The target is a bacterial anti-sigma factor antagonist.

Target sequence: MNIQVTPLDQDGNIIGLTFEGRLDAASREMAKAELHRQLATPATTLVIDMSGIPFVDSSGLSALVSGLRVAREQGKDIVLVHPNKQAQMIFDLTMMDRVFSIYPSMEVALEHLHAS

Starting nanobody, numbered sequentially along the chain: QVQLVESGGGLVQAGGSLRLSCAASGYTGDLDVTGWYRQAPGKERELVAGINGLFDRIYYADSVKGRFTISRDNAKNTVYLQMNSLKPEDTAVYYCAAVPDVSELLRYWGQGTQVTVSS

Folding the sequences together gives this model.
């Protein structure tokens, strides 16, 4: 698992996290730690680009769930971009697709965030 | 072993009401995710209403907002769907579903209960 951090606005309020590799038991603690690290900054919104994630299991999902709980406790948010079909099935199964804001592309996500 | 048993389906005239119940057994904790799905003949099964208990989020399909109310009684491990102002297009088999623990990624289904709304 590799995670690239990119500011998506000039003020550092929106931070992009590009995930590359499996989101599973082997990457859970790294993913959780990076989400928590970014939520400790002034950023109000984390945007997770999932286009590089080929597979998500229950351990990987728990990292995303942990991150969102921490974000919501601080009045912050985590949004998801471009999950593959396997990840979408996991979100559907757990109704996390009704909890996370999920967008088909970075462009759509940024349009929605700028309209708020 | 988790089992889900629906009740409360039947035949009702348009504008009428029904209350569906789904009793869960074989699980002693609170259910993480619960929901009601429906499937009309020749159509795909669709989520009608759901409760994500991990985030206290309730979902309704646009076609039922304002008419249907999902609720649960944790003491009885029972999930309800109150259906008001019923329309013929609400005619379907209604299925209860639950994911007791999201870490197991296993969704359980009830047997389904028929709801028929006559014009």
């Amino acid at each position: 698992m590799n995670i690239q951090v990119t500011p998506l606005d000039q003020d550092g309020n929106i931070i992009g996290l590009t995930f590359e590799g499996r989101l599973d038991a082997a990457s859970r603690e790294m993913a959780k730690a990076e989400l928590h690290r970014q939520l400790a900054t002034p950023a109000t919104t984390l945007v997770i680009d999932m286009s590089g994630i080929p597979f998500v299991d229950s351990s990987g999902l728990s990292a995303l769930v942990s991150g969102l709980r921490v974000a919501r406790e601080q009045g912050k948010d985590i949004v998801l971009v471009h999950p593959n079909k396997q990840a979408q099935m996991i979100f559907d199964l757990t109704m996390m697709d009704r909890v996370f804001s999920i967008y088909p592309s970075m462009e759509v996500a940024l349009e929605h965030l700028h309209a708020s | 072993q988790v089992q889900l048993v629906e009740s409360g389906g039947g035949l009702v005239q348009a504008g009428g009401s029904l209350r569906l119940s789904c009793a869960a057994s074989g699980y002693t904790g609170d259910l993480d995710v619960t929901g009601w799905y429906r499937q009309a003949p020749g159509k795909e099964r669709e989520l009608v209403a759901g409760i994500n208990g991990l985030f206290d989020r309730i979902y309704y399909a646009d076609s039922v907002k304002g008419r249907f109310t999902i609720s649960r009684d944790n003491a009885k491990n029972t999930v309800y769907l109150q259906m008001n102002s019923l329309k013929p297009e609400d005619t379907a088999v209604y299925y209860c579903a639950a994911v007791p623990d999201v870490s197991e990624l296993l969704r359980y289904w009830g047997q389904g209960t028929q709801v028929t709304v006559s014009s």

All structures and binding outcomes here are computed predictions, with no measured affinities behind them.

## Candidate 1: I51T and R107S

The starting nanobody is the first baseline. Its I51, in CDR2, only grazes target M95, while R107, in CDR3, forms a salt bridge with target D92 and rests against L93. With I51T and R107S, predicted affinity is much lower, and the binder cannot be placed reliably. Serine has neither the charge nor the reach of arginine, a plausible cause, although I51T may contribute.

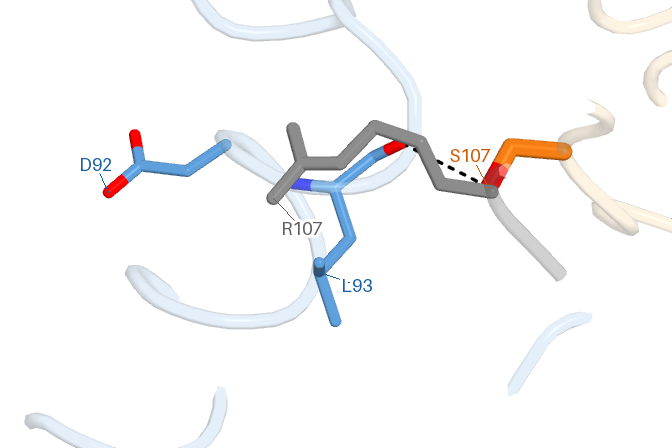
R107S beside target D92 and L93, with the old side chain gray, the new one orange and target residues blue. Here and below, any dashes link polar atoms that lie close in one sampled model; the description keeps to bonds found in a majority of the models.

## Candidate 2: D30G

Binder D30 lies in CDR1 and makes no lasting contact with the target. D30G is expected to enhance affinity and becomes the baseline. Glycine makes no lasting contact either, though binder R57 now meets target M96. Removing a charge or freeing the loop may help indirectly, but the contacts do not settle the reason.

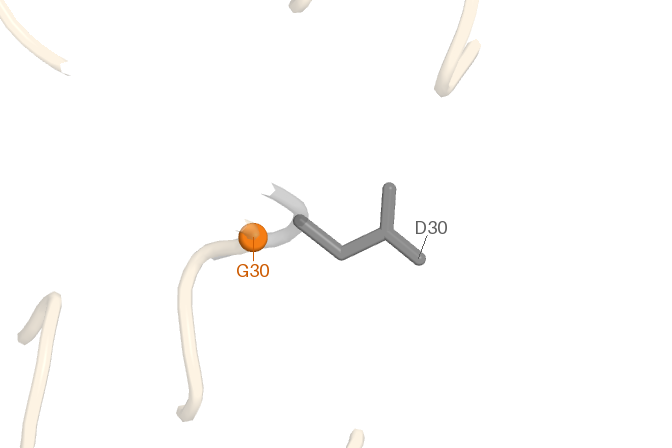
D30G, with the old binder overlaid on the new pose and no target residue near enough to draw.

## Candidate 3: V33P

V33, in CDR1, lies against M95, a loop residue at an otherwise helical target site. V33P is far inferior by the score, and no dependable binding mode emerges. Proline is also nonpolar, but it restricts the backbone and lacks an amide hydrogen, so it may distort the surface that receives M95.

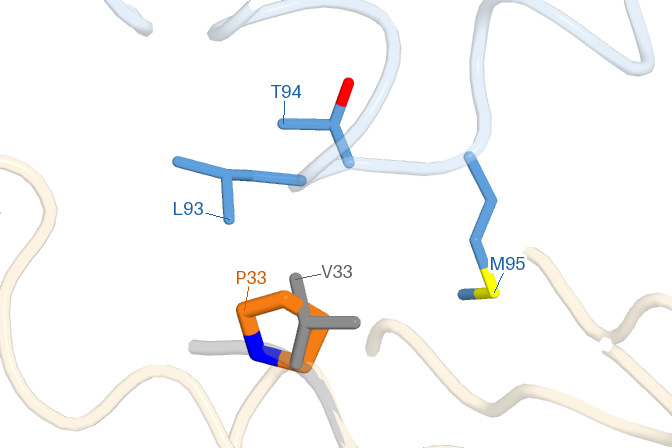
V33P overlaid on the earlier pose, near target L93, T94 and M95.

## Candidate 4: F55L

In the baseline, F55 of CDR2 contacts target L61, S62, V65 and M96. Predicted affinity falls with F55L. Leucine keeps L61, S62 and M96 but loses V65, while binder L54 gains a contact with target S58. The smaller side chain probably covers this largely hydrophobic patch less fully than an aromatic ring.

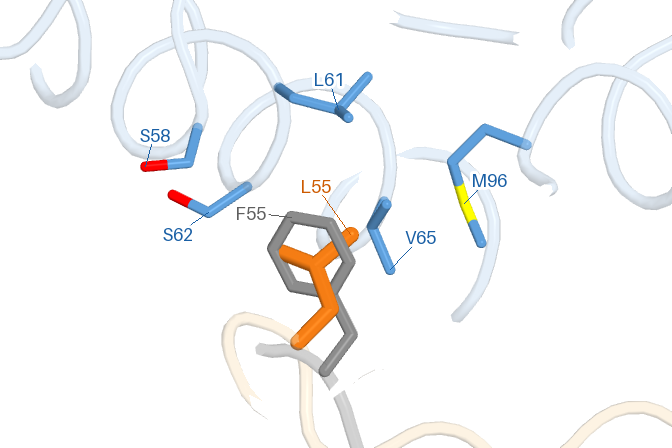
F55L among target S58, L61, S62, V65 and M96.

## Candidate 5: Y59F and R107L

Binder Y59, in CDR2, brushes target M95. R107 touches L93 and holds D92 through both a salt bridge and a backbone hydrogen bond. Together, Y59F and R107L are expected to reduce affinity sharply, and the arrangement of the complex becomes uncertain. Leucine cannot supply either polar interaction with D92, which seems a greater loss than the tyrosine hydroxyl, though the two are not separated here.

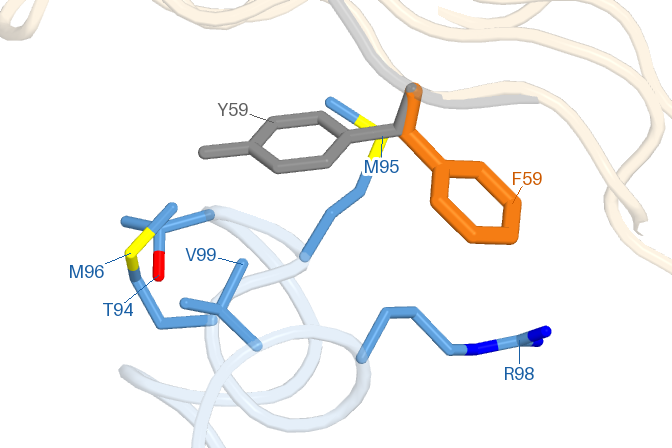
Y59F overlaid on the earlier pose, near target T94, M95, M96, R98 and V99.

## Candidate 6: V33D and F55N

These mutations replace the valine against target M95 and the ring against L61, S62, V65 and M96. The candidate is greatly inferior by the score and has no trustworthy placement. Both changes bring polar groups to mostly nonpolar surfaces, where shedding water is likely to cost more than it returns. Either could be responsible.

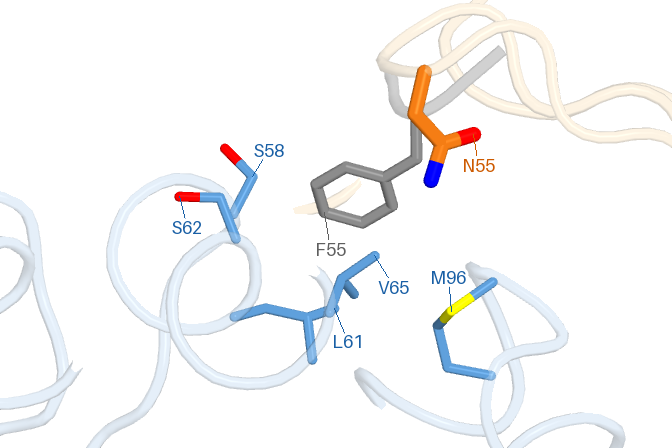
F55N overlaid on the earlier pose, with target S58, L61, S62, V65 and M96.

## Candidate 7: N52D and L105H

N52, in CDR2, hydrogen-bonds to the backbone of target T94, and L105, in CDR3, sits against M89, I90 and L93. Predicted affinity is far lower for N52D with L105H. Aspartate loses the hydrogen bond and merely skims T94, M95 and M96, perhaps because it cannot donate to a backbone carbonyl. Histidine retains M89 and L93 but gives up I90. Each loss could matter.

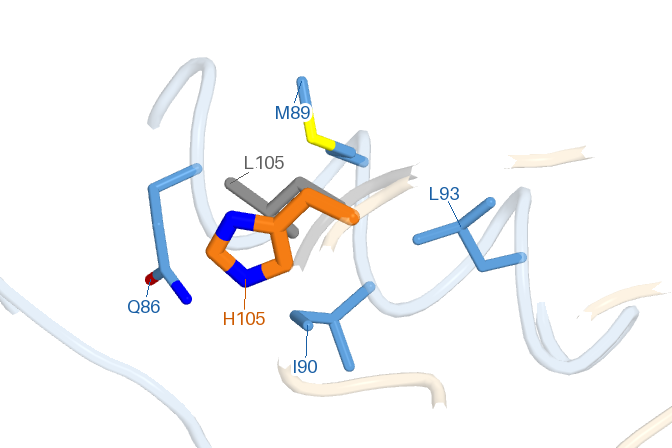
L105H beside target Q86, M89, I90 and L93.

## Candidate 8: R107M

This mutation alone replaces the arginine that binds target D92 and leans on L93. It is expected to reduce affinity substantially. Methionine preserves the L93 contact but neither bond to D92, and the binder repositions. Its N52 loses the T94 hydrogen bond and meets V99, while its F55 leaves L61 and S62 for L68 and R69. A long nonpolar chain is thus insufficient, suggesting that the charged end of R107 helps fix the binder's orientation.

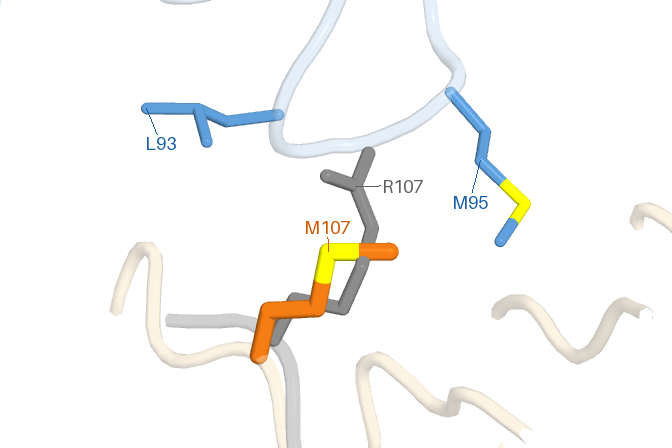
R107M near target L93 and M95, with the old binder overlaid on the new pose.

## Candidate 9: Y59M and R107I

Here methionine replaces the tyrosine that lightly touches target M95, and isoleucine replaces the arginine at D92 and L93. By the score, the pair is far inferior to the baseline, with no well-defined complex. Given candidate 8, losing the bonds to D92 could account for this, so little can be concluded about Y59M.

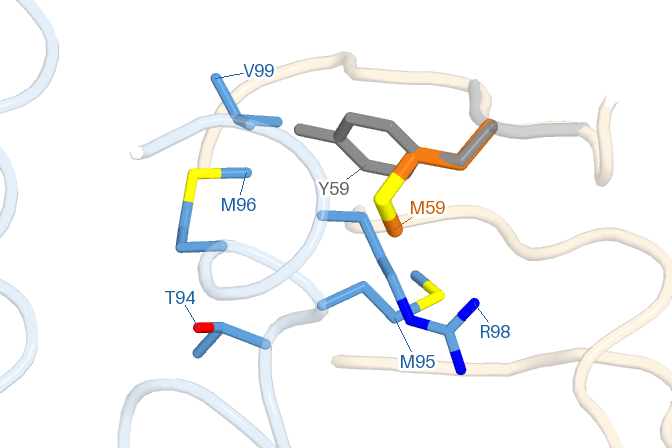
Y59M overlaid on the earlier pose, near target T94, M95, M96, R98 and V99.

## Candidate 10: I51V and N52H

Binder I51 has only marginal contact with target M95, whereas N52 bonds to the T94 backbone. With I51V and N52H, predicted affinity is essentially unchanged, and the baseline is kept. Valine makes no persistent contact, while histidine preserves the hydrogen bond and adds M95, M96 and V99. The binder also moves: its F55 exchanges L61 and S62 for L68, R69 and V99, and its R57 leaves M96. These gains and losses may roughly cancel.

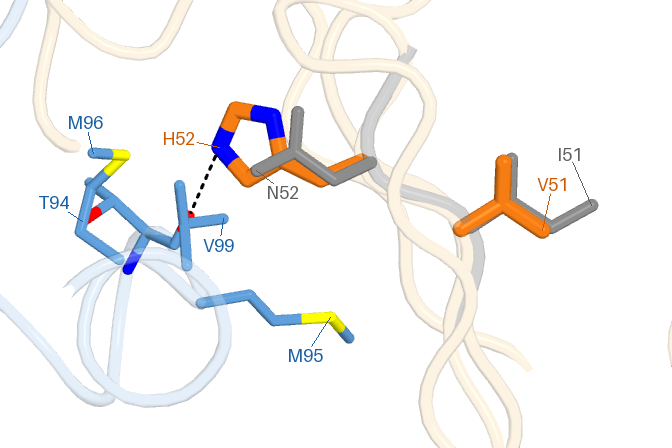
N52H and I51V near target T94, M95, M96 and V99, with the old binder overlaid on the new pose.

## Candidate 11: Y59I and L105F

Binder Y59 scarcely reaches target M95, and L105 covers M89, I90 and L93. Y59I with L105F has higher predicted affinity, and both pass into the baseline. Isoleucine settles against M95 and R98, and phenylalanine keeps the leucine's partners while extending to Q86. Elsewhere, framework Y37 gains target M95 and binder N52 gains M96. Closer nonpolar packing is the likely benefit, although its division between the mutations is unknown.

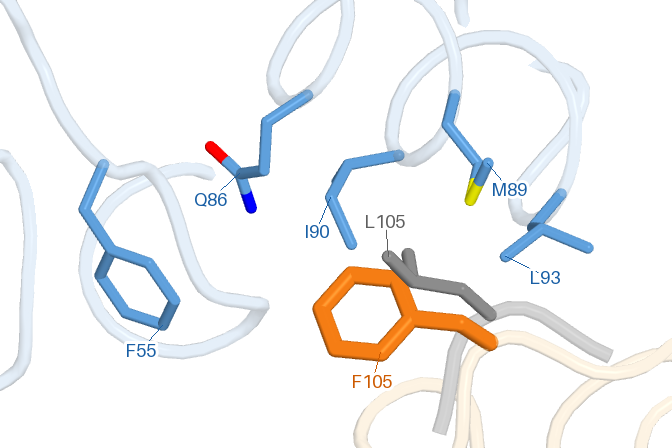
L105F with the target's own F55, Q86, M89, I90 and L93.

## Candidate 12: G50L and R57G

Both positions are in CDR2. G50 lies at the edge of target M95, while R57 contacts M96 and V99 and sits near the like-charged R69. G50L with R57G is expected to reduce affinity considerably. Leucine engages M95, but glycine has no stable contact and the binder is displaced. Its F55 trades L61 for R69, N52 loses M96, and I59 loses M95. Crowding by leucine, loss of the arginine's packing, or both may be at work.

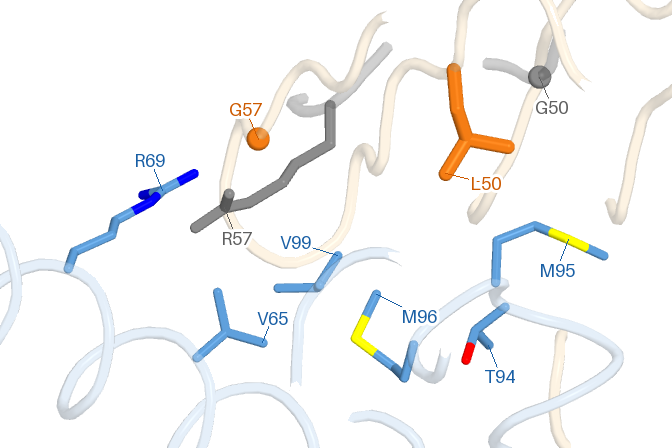
R57G and G50L with target V65, R69, T94, M95, M96 and V99.

## Candidate 13: V99M and R107M

The binder's V99, in CDR3, makes slight contact with target L93, close to where R107 grips D92. Changing both to methionine gives much lower predicted affinity and leaves the binding geometry unresolved. R107M was already costly alone on the previous baseline, and V99M evidently fails to compensate for it.

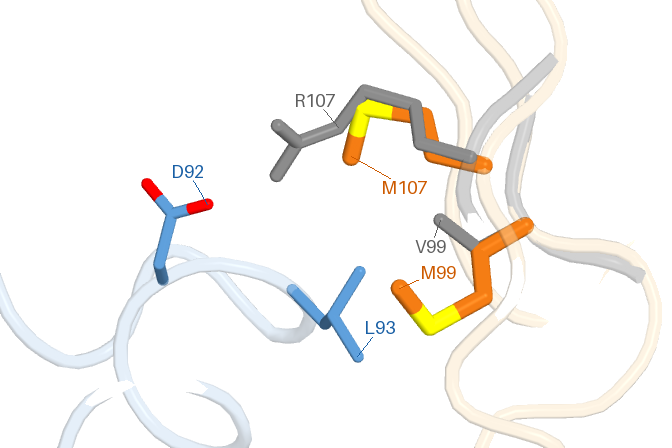
R107M and V99M overlaid on the earlier pose, near target D92 and L93.

## Candidate 14: D101S and L106P

In CDR3, D101 has no regular target partner and L106 only brushes target L93. D101S with L106P proves markedly inferior by the score. Neither new residue holds a contact, and as the binder shifts, Y37 loses M95, L47 loses R98 and N52 loses M96. Proline may reshape the backbone between binder F105 and R107, but an effect of D101S cannot be excluded.

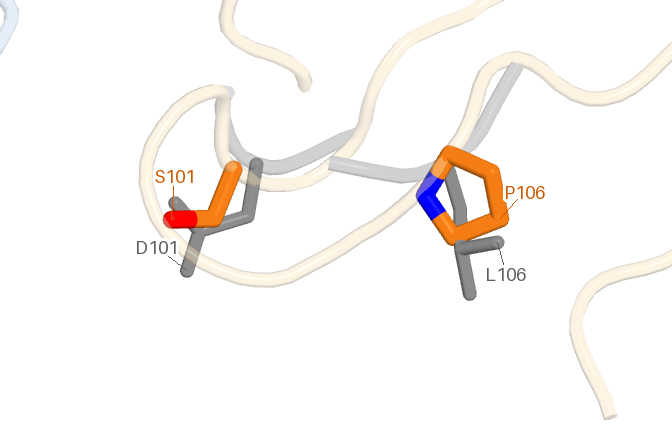
L106P and D101S, with no target residue near enough to draw.

## Candidate 15: N52Q and R107K

Binder N52 bonds to the target T94 backbone and touches M96, while R107 engages D92 and L93. N52Q and R107K each preserve the general chemistry of the residue replaced. Predicted affinity drops steeply, and no convincing complex is obtained. Glutamine is longer than asparagine, and lysine offers fewer hydrogen-bond donors than arginine, so either could upset a precise fit.

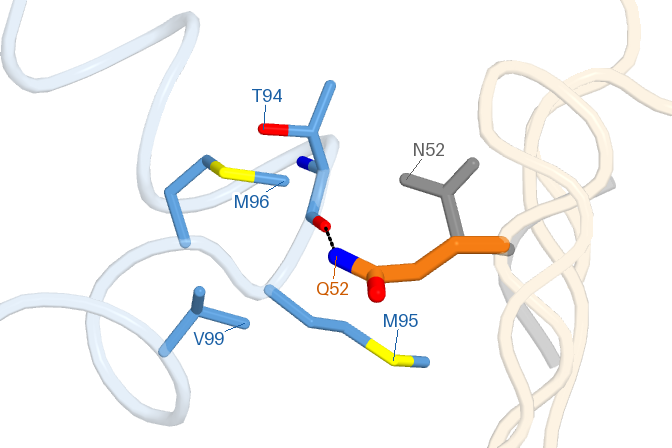
N52Q near target T94, M95, M96 and V99.

## Candidate 16: N52Q

Glutamine now replaces the asparagine at target T94 and M96 with R107 intact. This candidate is far inferior by the score. The T94 hydrogen bond survives, but the side chain meets M95 and V99 instead of M96, and the binder moves. Its L47 loses M95 and R98, F55 leaves L61 for L68 and R69, and V33 gains T94.

The bond alone is therefore not enough. Glutamine's longer, flexible reach may disturb neighboring packing, although the contacts do not fully explain why histidine was tolerated in candidate 10. Candidate 15 consequently cannot establish whether lysine would serve at position 107.

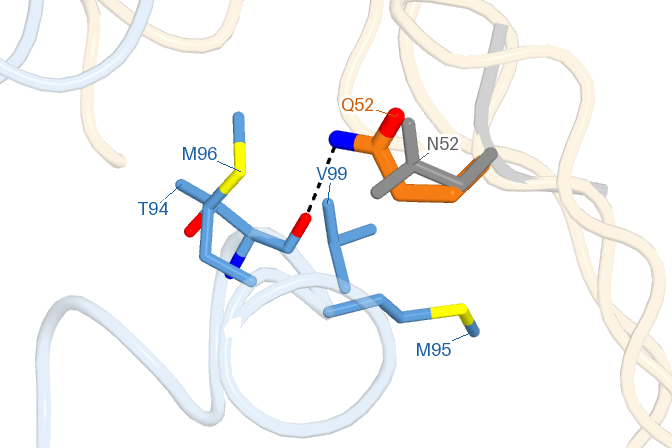
N52Q near target T94, M95, M96 and V99, with the old binder overlaid on the new pose.

## Candidate 17: F105D

Binder F105 spans target Q86, M89, I90 and L93. F105D is expected to reduce affinity. Aspartate keeps no consistent contact with the target, probably because a short, charged side chain prefers water to this largely hydrophobic helix face.

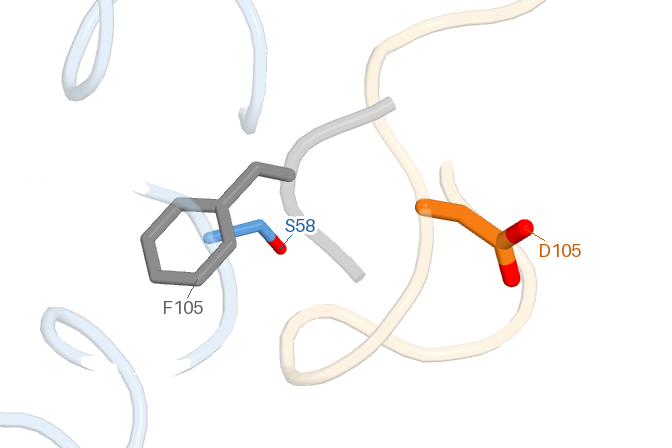
F105D near target S58, with the old binder overlaid on the new pose.

## Candidate 18: F55Y and R57L

Binder F55 covers target L61, S62, V65 and M96, and R57 touches M96 and V99 while lying close to the positive R69. F55Y with R57L is superior by the score and becomes the baseline. Tyrosine retains the ring's contacts, hydrogen-bonds to the backbone of S58, and bonds to R69 through its own backbone. Leucine keeps M96 but not V99, and binder R107 adds packing against D92. The new hydrogen bonds and relief of charge repulsion may both contribute.

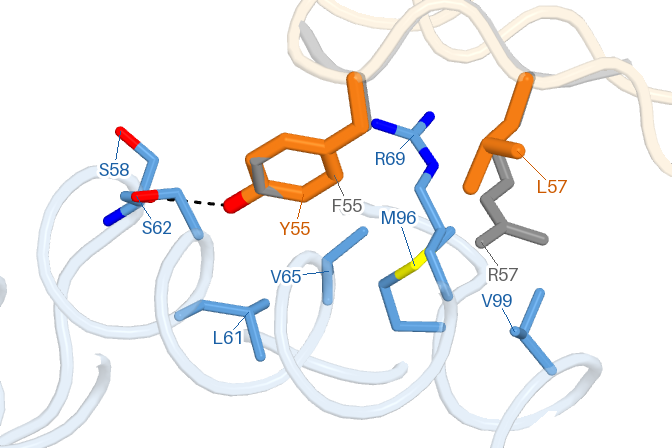
F55Y and R57L with target S58, L61, S62, V65, R69, M96 and V99.

## What the predictions favor

Candidate 18 is the best design overall, carrying D30G, F55Y, R57L, Y59I and L105F. Its predicted affinity is far higher than that of the starting nanobody, and its interface is modelled with confidence.

Final sequence: QVQLVESGGGLVQAGGSLRLSCAASGYTGGLDVTGWYRQAPGKERELVAGINGLYDLIIYADSVKGRFTISRDNAKNTVYLQMNSLKPEDTAVYYCAAVPDVSEFLRYWGQGTQVTVSS

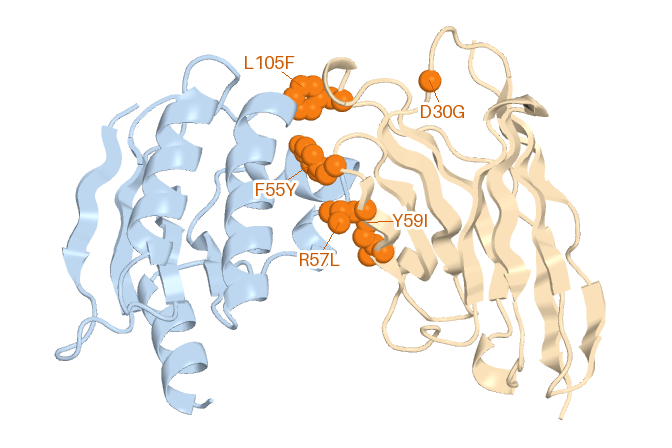
The final complex, with the target pale blue, the binder pale orange and side chains that differ from the start as orange spheres.

The predictions favor broad hydrophobic coverage held in place by specific polar bonds. Target M95 is surrounded by binder V33, Y37, L47 and I59, with the last two also meeting R98. Position 55 suits an aromatic ring over L61, S62, V65 and M96, and tyrosine there adds a hydrogen bond to S58. Position 105 suits a bulky nonpolar residue against M89, I90 and L93. Leucine at 57 covers M96 without placing a positive charge near R69, and glycine at 30 is favored despite making no direct contact.

Of the polar anchors, R107 should be kept for its bonds to target D92. Position 52 favors a compact hydrogen-bond donor to the T94 backbone: asparagine fits, histidine appears tolerable alongside I51V, and glutamine is disfavored.

The changes to avoid are removing the charge at 107, shrinking the ring at 55, placing aspartate at 105 and introducing proline at 33. Polar replacements at 33 and 55, aspartate at 52, proline at 106, and G50L with R57G also warrant caution, although that evidence comes only from paired mutations.